User: How can a small helical binder grip a surface that mixes oily side chains with charged ones, which are costly to take out of water? The target is a sensory transduction regulator from Prevotellaceae.

Target: MENEKGTRDLFLETLTNIGCQYELADEEGDDRIFFAYQGEHFFVEARNNLRFIQIYDTHWGHVELYDVEEFARLKKAINGANLNNTVTTVYTIDEEAKTVDVHSKSTILFIPQIPDIGDYLRLELNEFFGAHRFVGNEMAKLREQEGTEKIPQASC

Starting minibinder: MSEEEILEFFIEKLKEVKDEEEFKKVMSEFFKVAEEEGIGLRDEYELLSKLRYDIREVYERFQ

Backbone model:
């Protein structure tokens, strides 16, 4: 019989080992674990009887809902991020706040057999910042290109 | 073994996994082989990421 640590317990231990303090959800049945890493707030859903965890990074970006051009740029940037990064980036629309909010998530294997699992977790969390940079850079590139194309030419 | 050969080998081994015990054995073997072939930890994690969907699909078959 293997005396193997459950996935949730392994994850909480790993957070402590990499220097992250965490808070657990208050409600029974709510598996969320909240923590900050390098100034970004994440939550993870983890259960001891599963071997994959879900990492969420919500509301890390936004654009105004009715800024049609910026929203169009965001859609292209998100598609590019998903083509080029392992982290999944999506948007949601907050009708009341009139914003389009940007979120990212990842599902990763989390088992004791992974060597140096703290470094593994750091690498997986750092991929979220890669998505942030990709989206930001792509939007800036699109604004610059479209602004140049929209500058009126002198004509008679 | 090259990284590509390791991937191909473990994709085939994952197809034969029937329960969680076999899954854990295959994953332990993956990391052991990577270490024996001198693949650094960062490259091991990248290989794991490339196997991500294959691993998840296999795991879900016996849940």

Reply: It has to suit both kinds of chemistry at once. All structures and binding effects here are computed predictions, not measurements.

User: The first trial makes K24E, S49R and Y59D in the binder. What happens?

Reply: The starting design has no reliable placement, so its contacts are unknown. Predicted binding is stronger, and all three substitutions are kept. On binder helix 3, Arg49 meets target Thr86 and forms a salt bridge with Glu124, while Asp59 pairs with target Arg51. Matching charges plausibly helps, although binder Glu24 sits near the like-charged target Glu4, and no substitution can be credited alone.

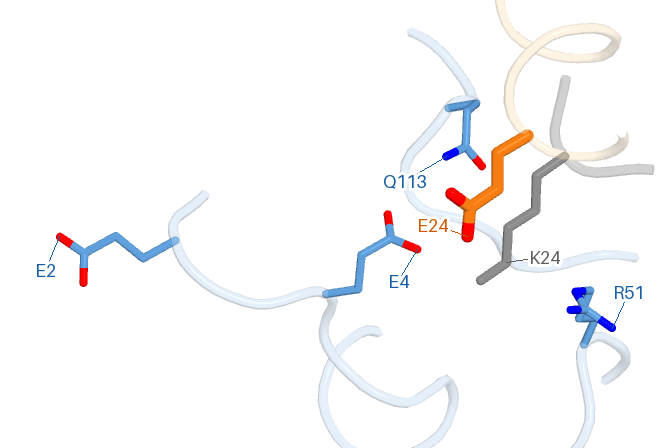
K24E, with the old side chain gray, the new one orange, and target Glu2, Glu4, Arg51 and Gln113 blue. In every panel, a dashed line is a polar contact in that particular model; the discussion ignores those that don't recur across predictions.

User: What about F31W, in helix 2?

Reply: Phe31 rests against target Gln113, Ile114 and Pro115. The variant is expected to be a much weaker binder than the best design so far. It cannot be placed reliably, perhaps because the larger ring does not fit against this loop.

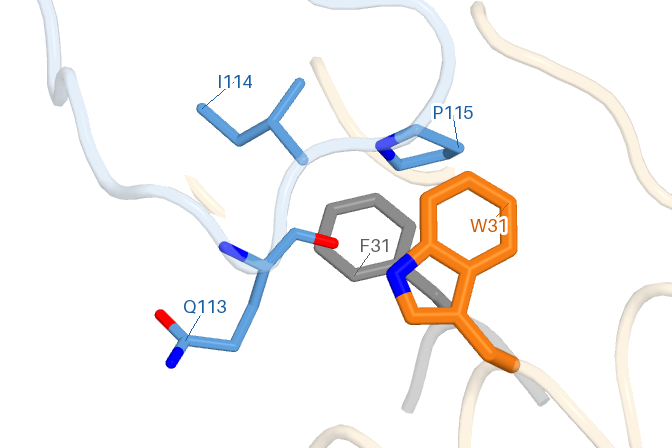
F31W laid onto the earlier pose, beside target Gln113, Ile114 and Pro115.

User: And R56M, in helix 3?

Reply: Arg56 lies against target Phe52. The substitution is predicted to stabilize the complex and carries forward. Methionine keeps that contact, and binder Arg52 now reaches target Thr107. An uncharged, flexible chain probably suits this aromatic patch.

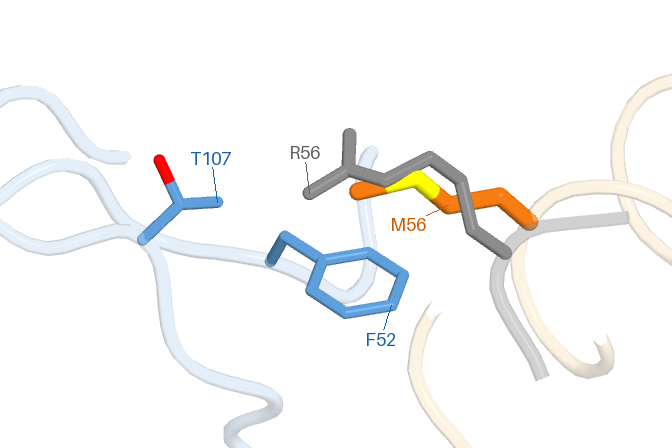
R56M with target Phe52 and Thr107.

User: How do L41V, R49L and I55V fare together?

Reply: Leu41 touches target Pro115 and Asp116, Arg49 engages target Thr86 and Glu124, and Ile55 covers target Phe52 and Leu109. The modelled interaction gets much weaker, leaving no dependable pose. Shortening two packing side chains and removing a salt bridge could each contribute.

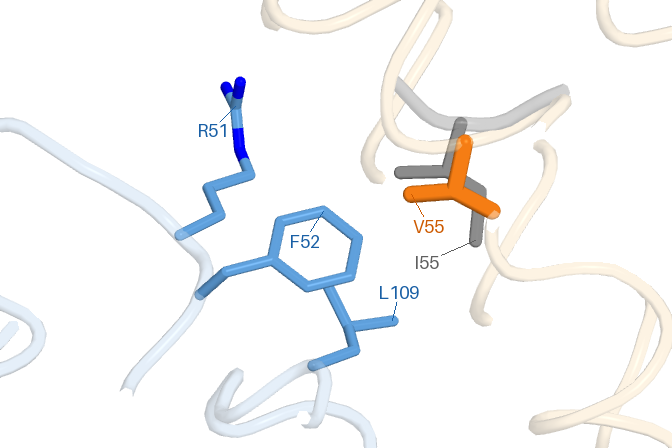
I55V with target Arg51, Phe52 and Leu109.

User: And L41V alone?

Reply: Leu41 meets target Pro115 and Asp116 from the start of helix 3. Predicted binding is far weaker. Valine only grazes target Leu123, binder Arg42 loses that same partner, and binder Tyr45 loses its hydrogen bond to the target Asp116 backbone. The shorter chain seems to unsettle its neighbors.

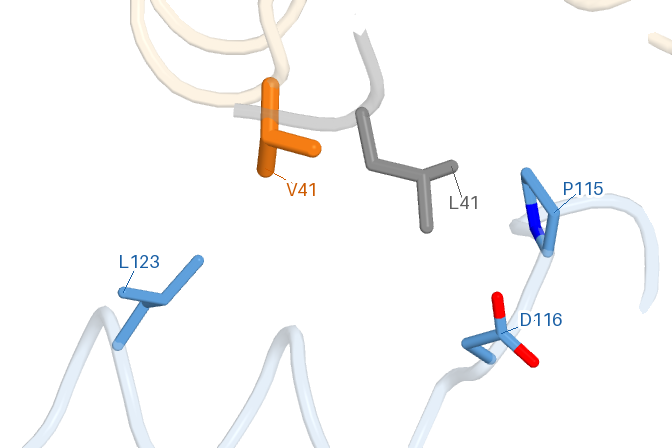
L41V with target Pro115, Asp116 and Leu123.

User: What does E21F do?

Reply: Glu21, in helix 2, touches target Met1. The substitution is predicted to destabilize the complex greatly. No trustworthy pose emerges, and that peripheral contact does not explain so large an effect.

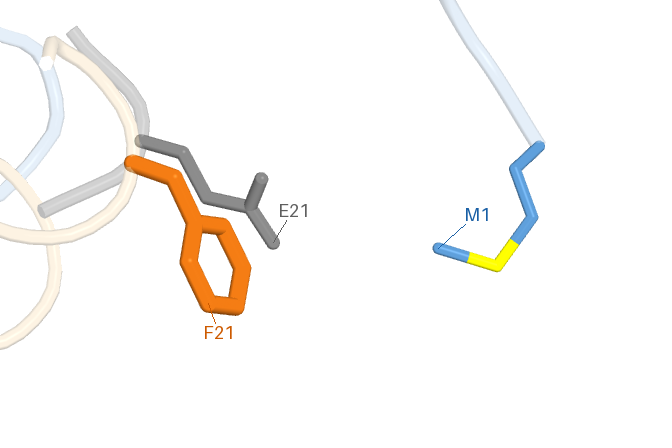
E21F with target Met1.

User: What about E24H?

Reply: Glu24 lies against target Gln113 and near target Glu4. This variant is predicted to bind more weakly. Yet histidine removes the like-charge pairing and hydrogen-bonds to Gln113, while binder Phe62 gains contact with target Arg51. The contacts leave the loss unexplained.

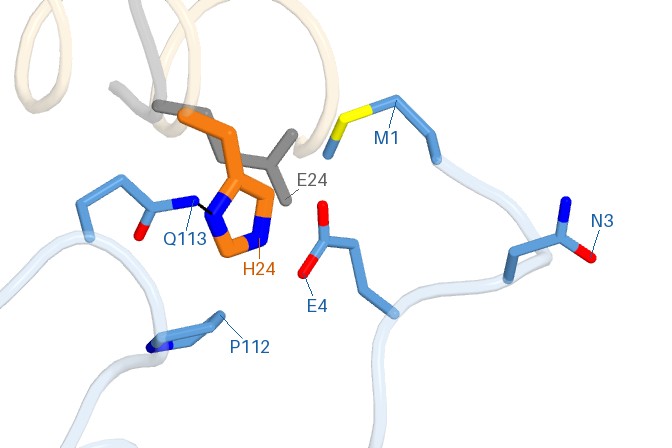
E24H with target Glu4, Pro112 and Gln113.

User: And F23D?

Reply: Phe23, in helix 2, leans on target Arg51 and Ile111. Predicted binding is much weaker, with no reliable placement. Aspartate probably cannot replace the ring's packing, even with an arginine nearby.

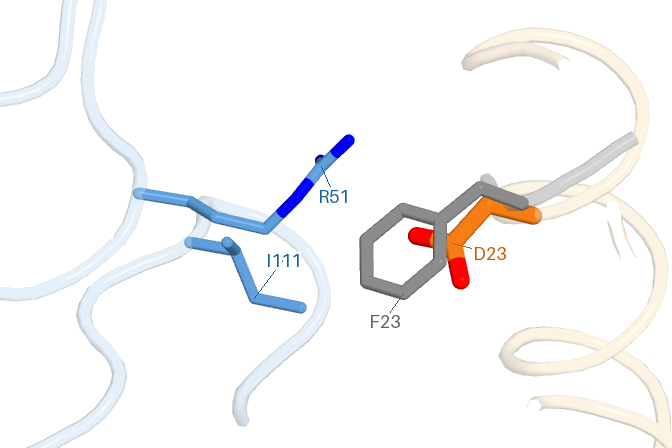
F23D laid onto the earlier pose, beside target Arg51 and Ile111.

User: How does F23Y compare?

Reply: It alters the same ring beside target Arg51 and Ile111. The modelled interaction is again far weaker than in the best design so far. Tyrosine keeps Arg51 but loses Ile111, suggesting that its hydroxyl is poorly accommodated.

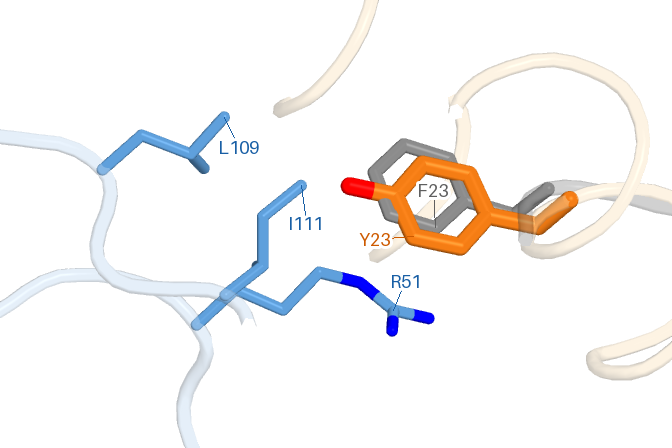
F23Y with target Arg51, Leu109 and Ile111.

User: What comes of L41R with F62V?

Reply: Leu41 contacts target Pro115 and Asp116, while Phe62 just brushes target Arg51. The variant is predicted to bind more tightly and becomes the best design so far. Arg41 still rests on Pro115 and adds a salt bridge to Asp116, whereas Val62 makes no lasting contact. The bridge is a plausible cause, but this trial does not isolate it.

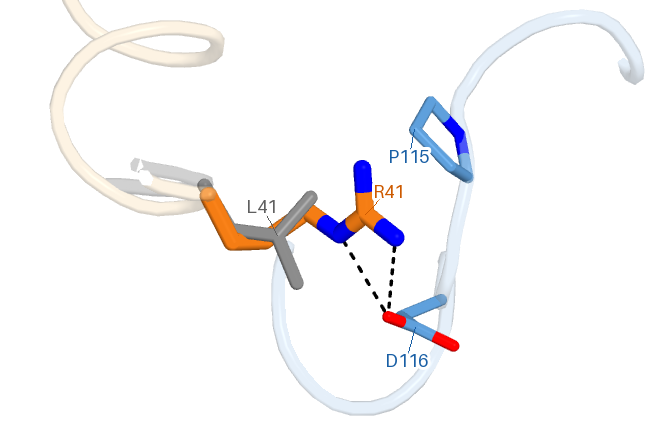
L41R with target Pro115 and Asp116.

User: And F31L with R41L?

Reply: Phe31 covers target Gln113, Ile114 and Pro115, and Arg41 engages target Pro115 and Asp116. The pair is predicted to destabilize the complex severely, with no dependable pose. Giving up both ring and salt bridge may loosen the hold on this loop.

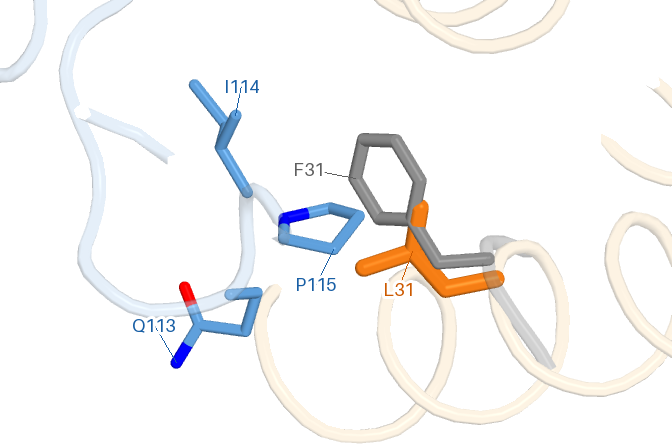
F31L laid onto the earlier pose, beside target Gln113, Ile114 and Pro115.

User: What does M27I do?

Reply: Met27, in helix 2, sits against target Ile111 and Gln113. The modelled interaction gets stronger, so isoleucine stays. It keeps both partners, while binder Glu20, Met56 and Asp59 gain target Arg51, Thr107 and Phe52, respectively. Binder Phe23 loses target Ile111, and binder Phe31 loses target Gln113. The stiffer, branched chain may reseat the helices.

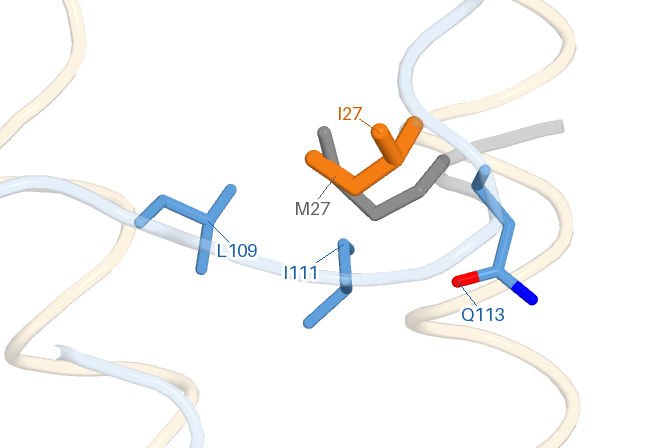
M27I with target Leu109, Ile111 and Gln113.

User: How about R41L with D59Y?

Reply: Arg41 bridges to target Asp116 beside Pro115, and Asp59 to target Arg51 beside Phe52. This is expected to be a far weaker binder. Both new residues retain the packing, and Tyr59 hydrogen-bonds to the Arg51 backbone. Binder Phe23 and Ile27 shift onto target Leu109, and binder Glu24 takes over from Glu20 at Arg51. These contacts apparently cannot repay the lost salt bridges.

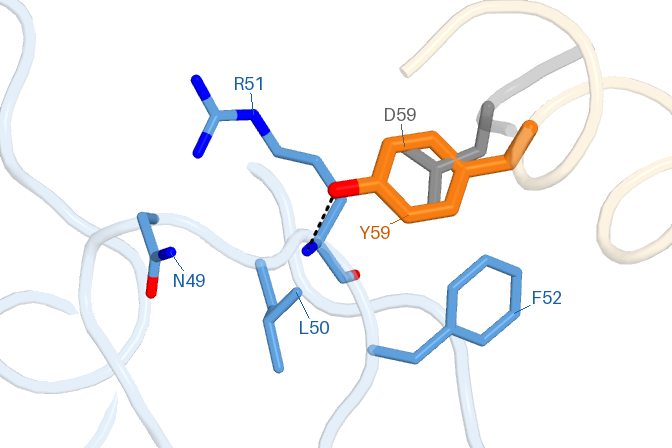
D59Y with target Asn49, Leu50, Arg51 and Phe52.

User: And R41L by itself?

Reply: Arg41 rests on target Pro115 and pairs with Asp116. Predicted binding is weaker. Leucine touches both without a salt bridge, and binder Tyr45 loses target Ile114. This supports a role for the charge, and suggests that F31L and D59Y each added harm in the paired trials.

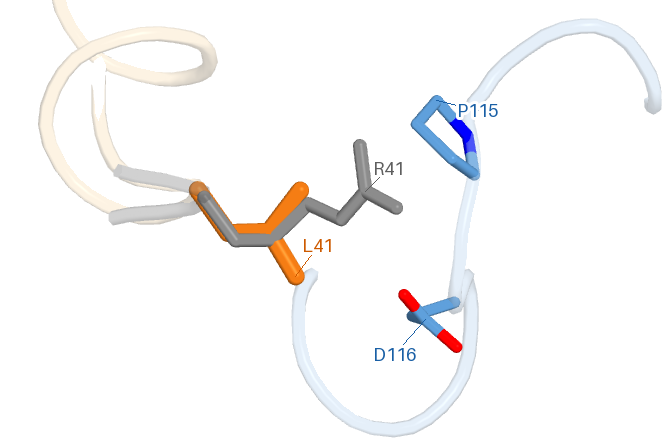
R41L with target Pro115 and Asp116.

User: What about F23E, R49H and Q63I?

Reply: Phe23 contacts target Arg51, which the binder's terminal Gln63 only skims, and Arg49 engages target Thr86 and Glu124. The variant is predicted to bind more weakly. Glu23 forms a salt bridge with Arg51 and Ile63 lies against it, but His49 keeps only Thr86, and binder Ile27, Met56 and Asp59 lose some packing. The missing Glu124 bridge may matter, though the effects cannot be separated.

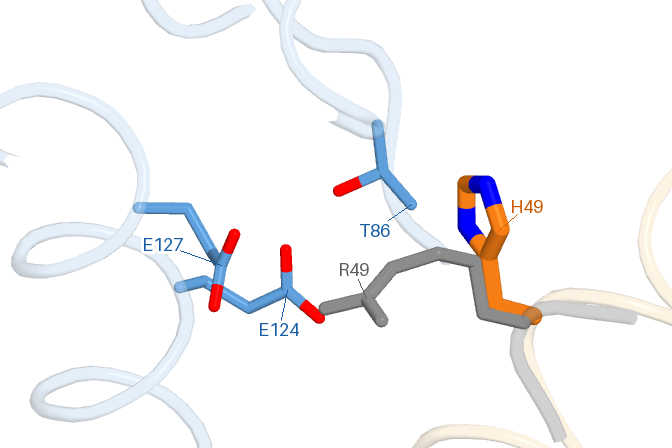
R49H with target Thr86, Glu124 and Glu127.

User: And Y45K, in helix 3?

Reply: Tyr45 nestles among target Ile114, Asp119, Tyr120 and Leu123, hydrogen-bonding to the backbone of Pro115 and Asp116. The modelled interaction gets much weaker. Lysine touches Leu123 and pairs with target Glu124, while binder Arg42 trades Leu123 for a bridge to target Glu127. Binder Ile27 and Leu48 also lose packing. New charge pairs seem a poor exchange for a fitted ring and its hydrogen bonds.

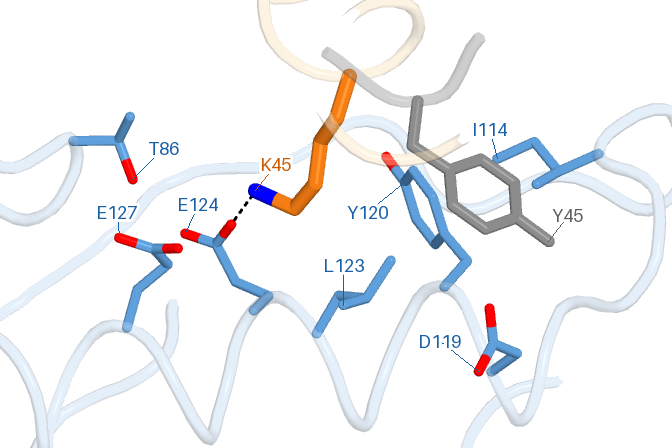
Y45K with target Ile114, Asp119, Tyr120, Leu123, Glu124 and Glu127.

User: Which design is best overall, and what does this target want?

Reply: The best carries K24E, M27I, L41R, S49R, R56M, Y59D and F62V. It has a confidently modelled interface and is predicted to bind far more tightly than the start.

Final design: MSEEEILEFFIEKLKEVKDEEEFEKVISEFFKVAEEEGIGRRDEYELLRKLRYDIMEVDERVQ

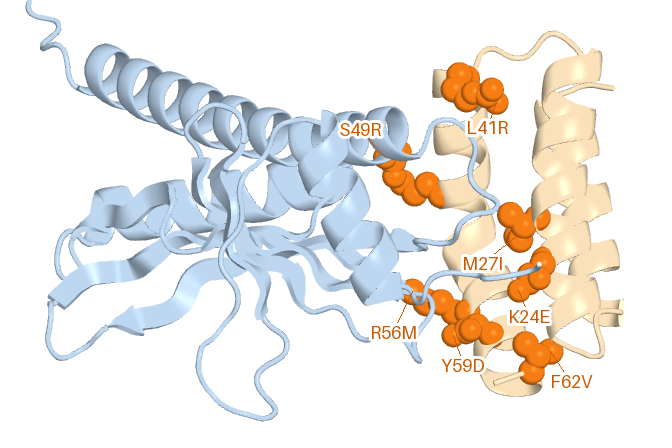
The final complex, with the target pale blue, the binder pale orange and the changed side chains as orange spheres.

The predictions favor a nonpolar center. On binder helix 2, that means Phe23 against target Arg51, with Ile27 and Phe31 along the target loop from Ile111 to Pro115. On helix 3, Tyr45 supplies a ring and hydrogen bonds to the target backbone, while Leu48, Ile55 and Met56 cover the patch around target Phe52 and Leu109.

Around that center, they favor complementary charges: binder Arg41 and Arg49 for target Asp116 and Glu124, and binder Glu20 and Asp59 for target Arg51.

They disfavor tyrosine or aspartate at binder position 23, a larger ring at 31, a short chain at 41 and lysine at 45. E21F and E24H are also disfavored, for unclear reasons. An added salt bridge or hydrogen bond does not guarantee stronger predicted binding, especially when it costs packing.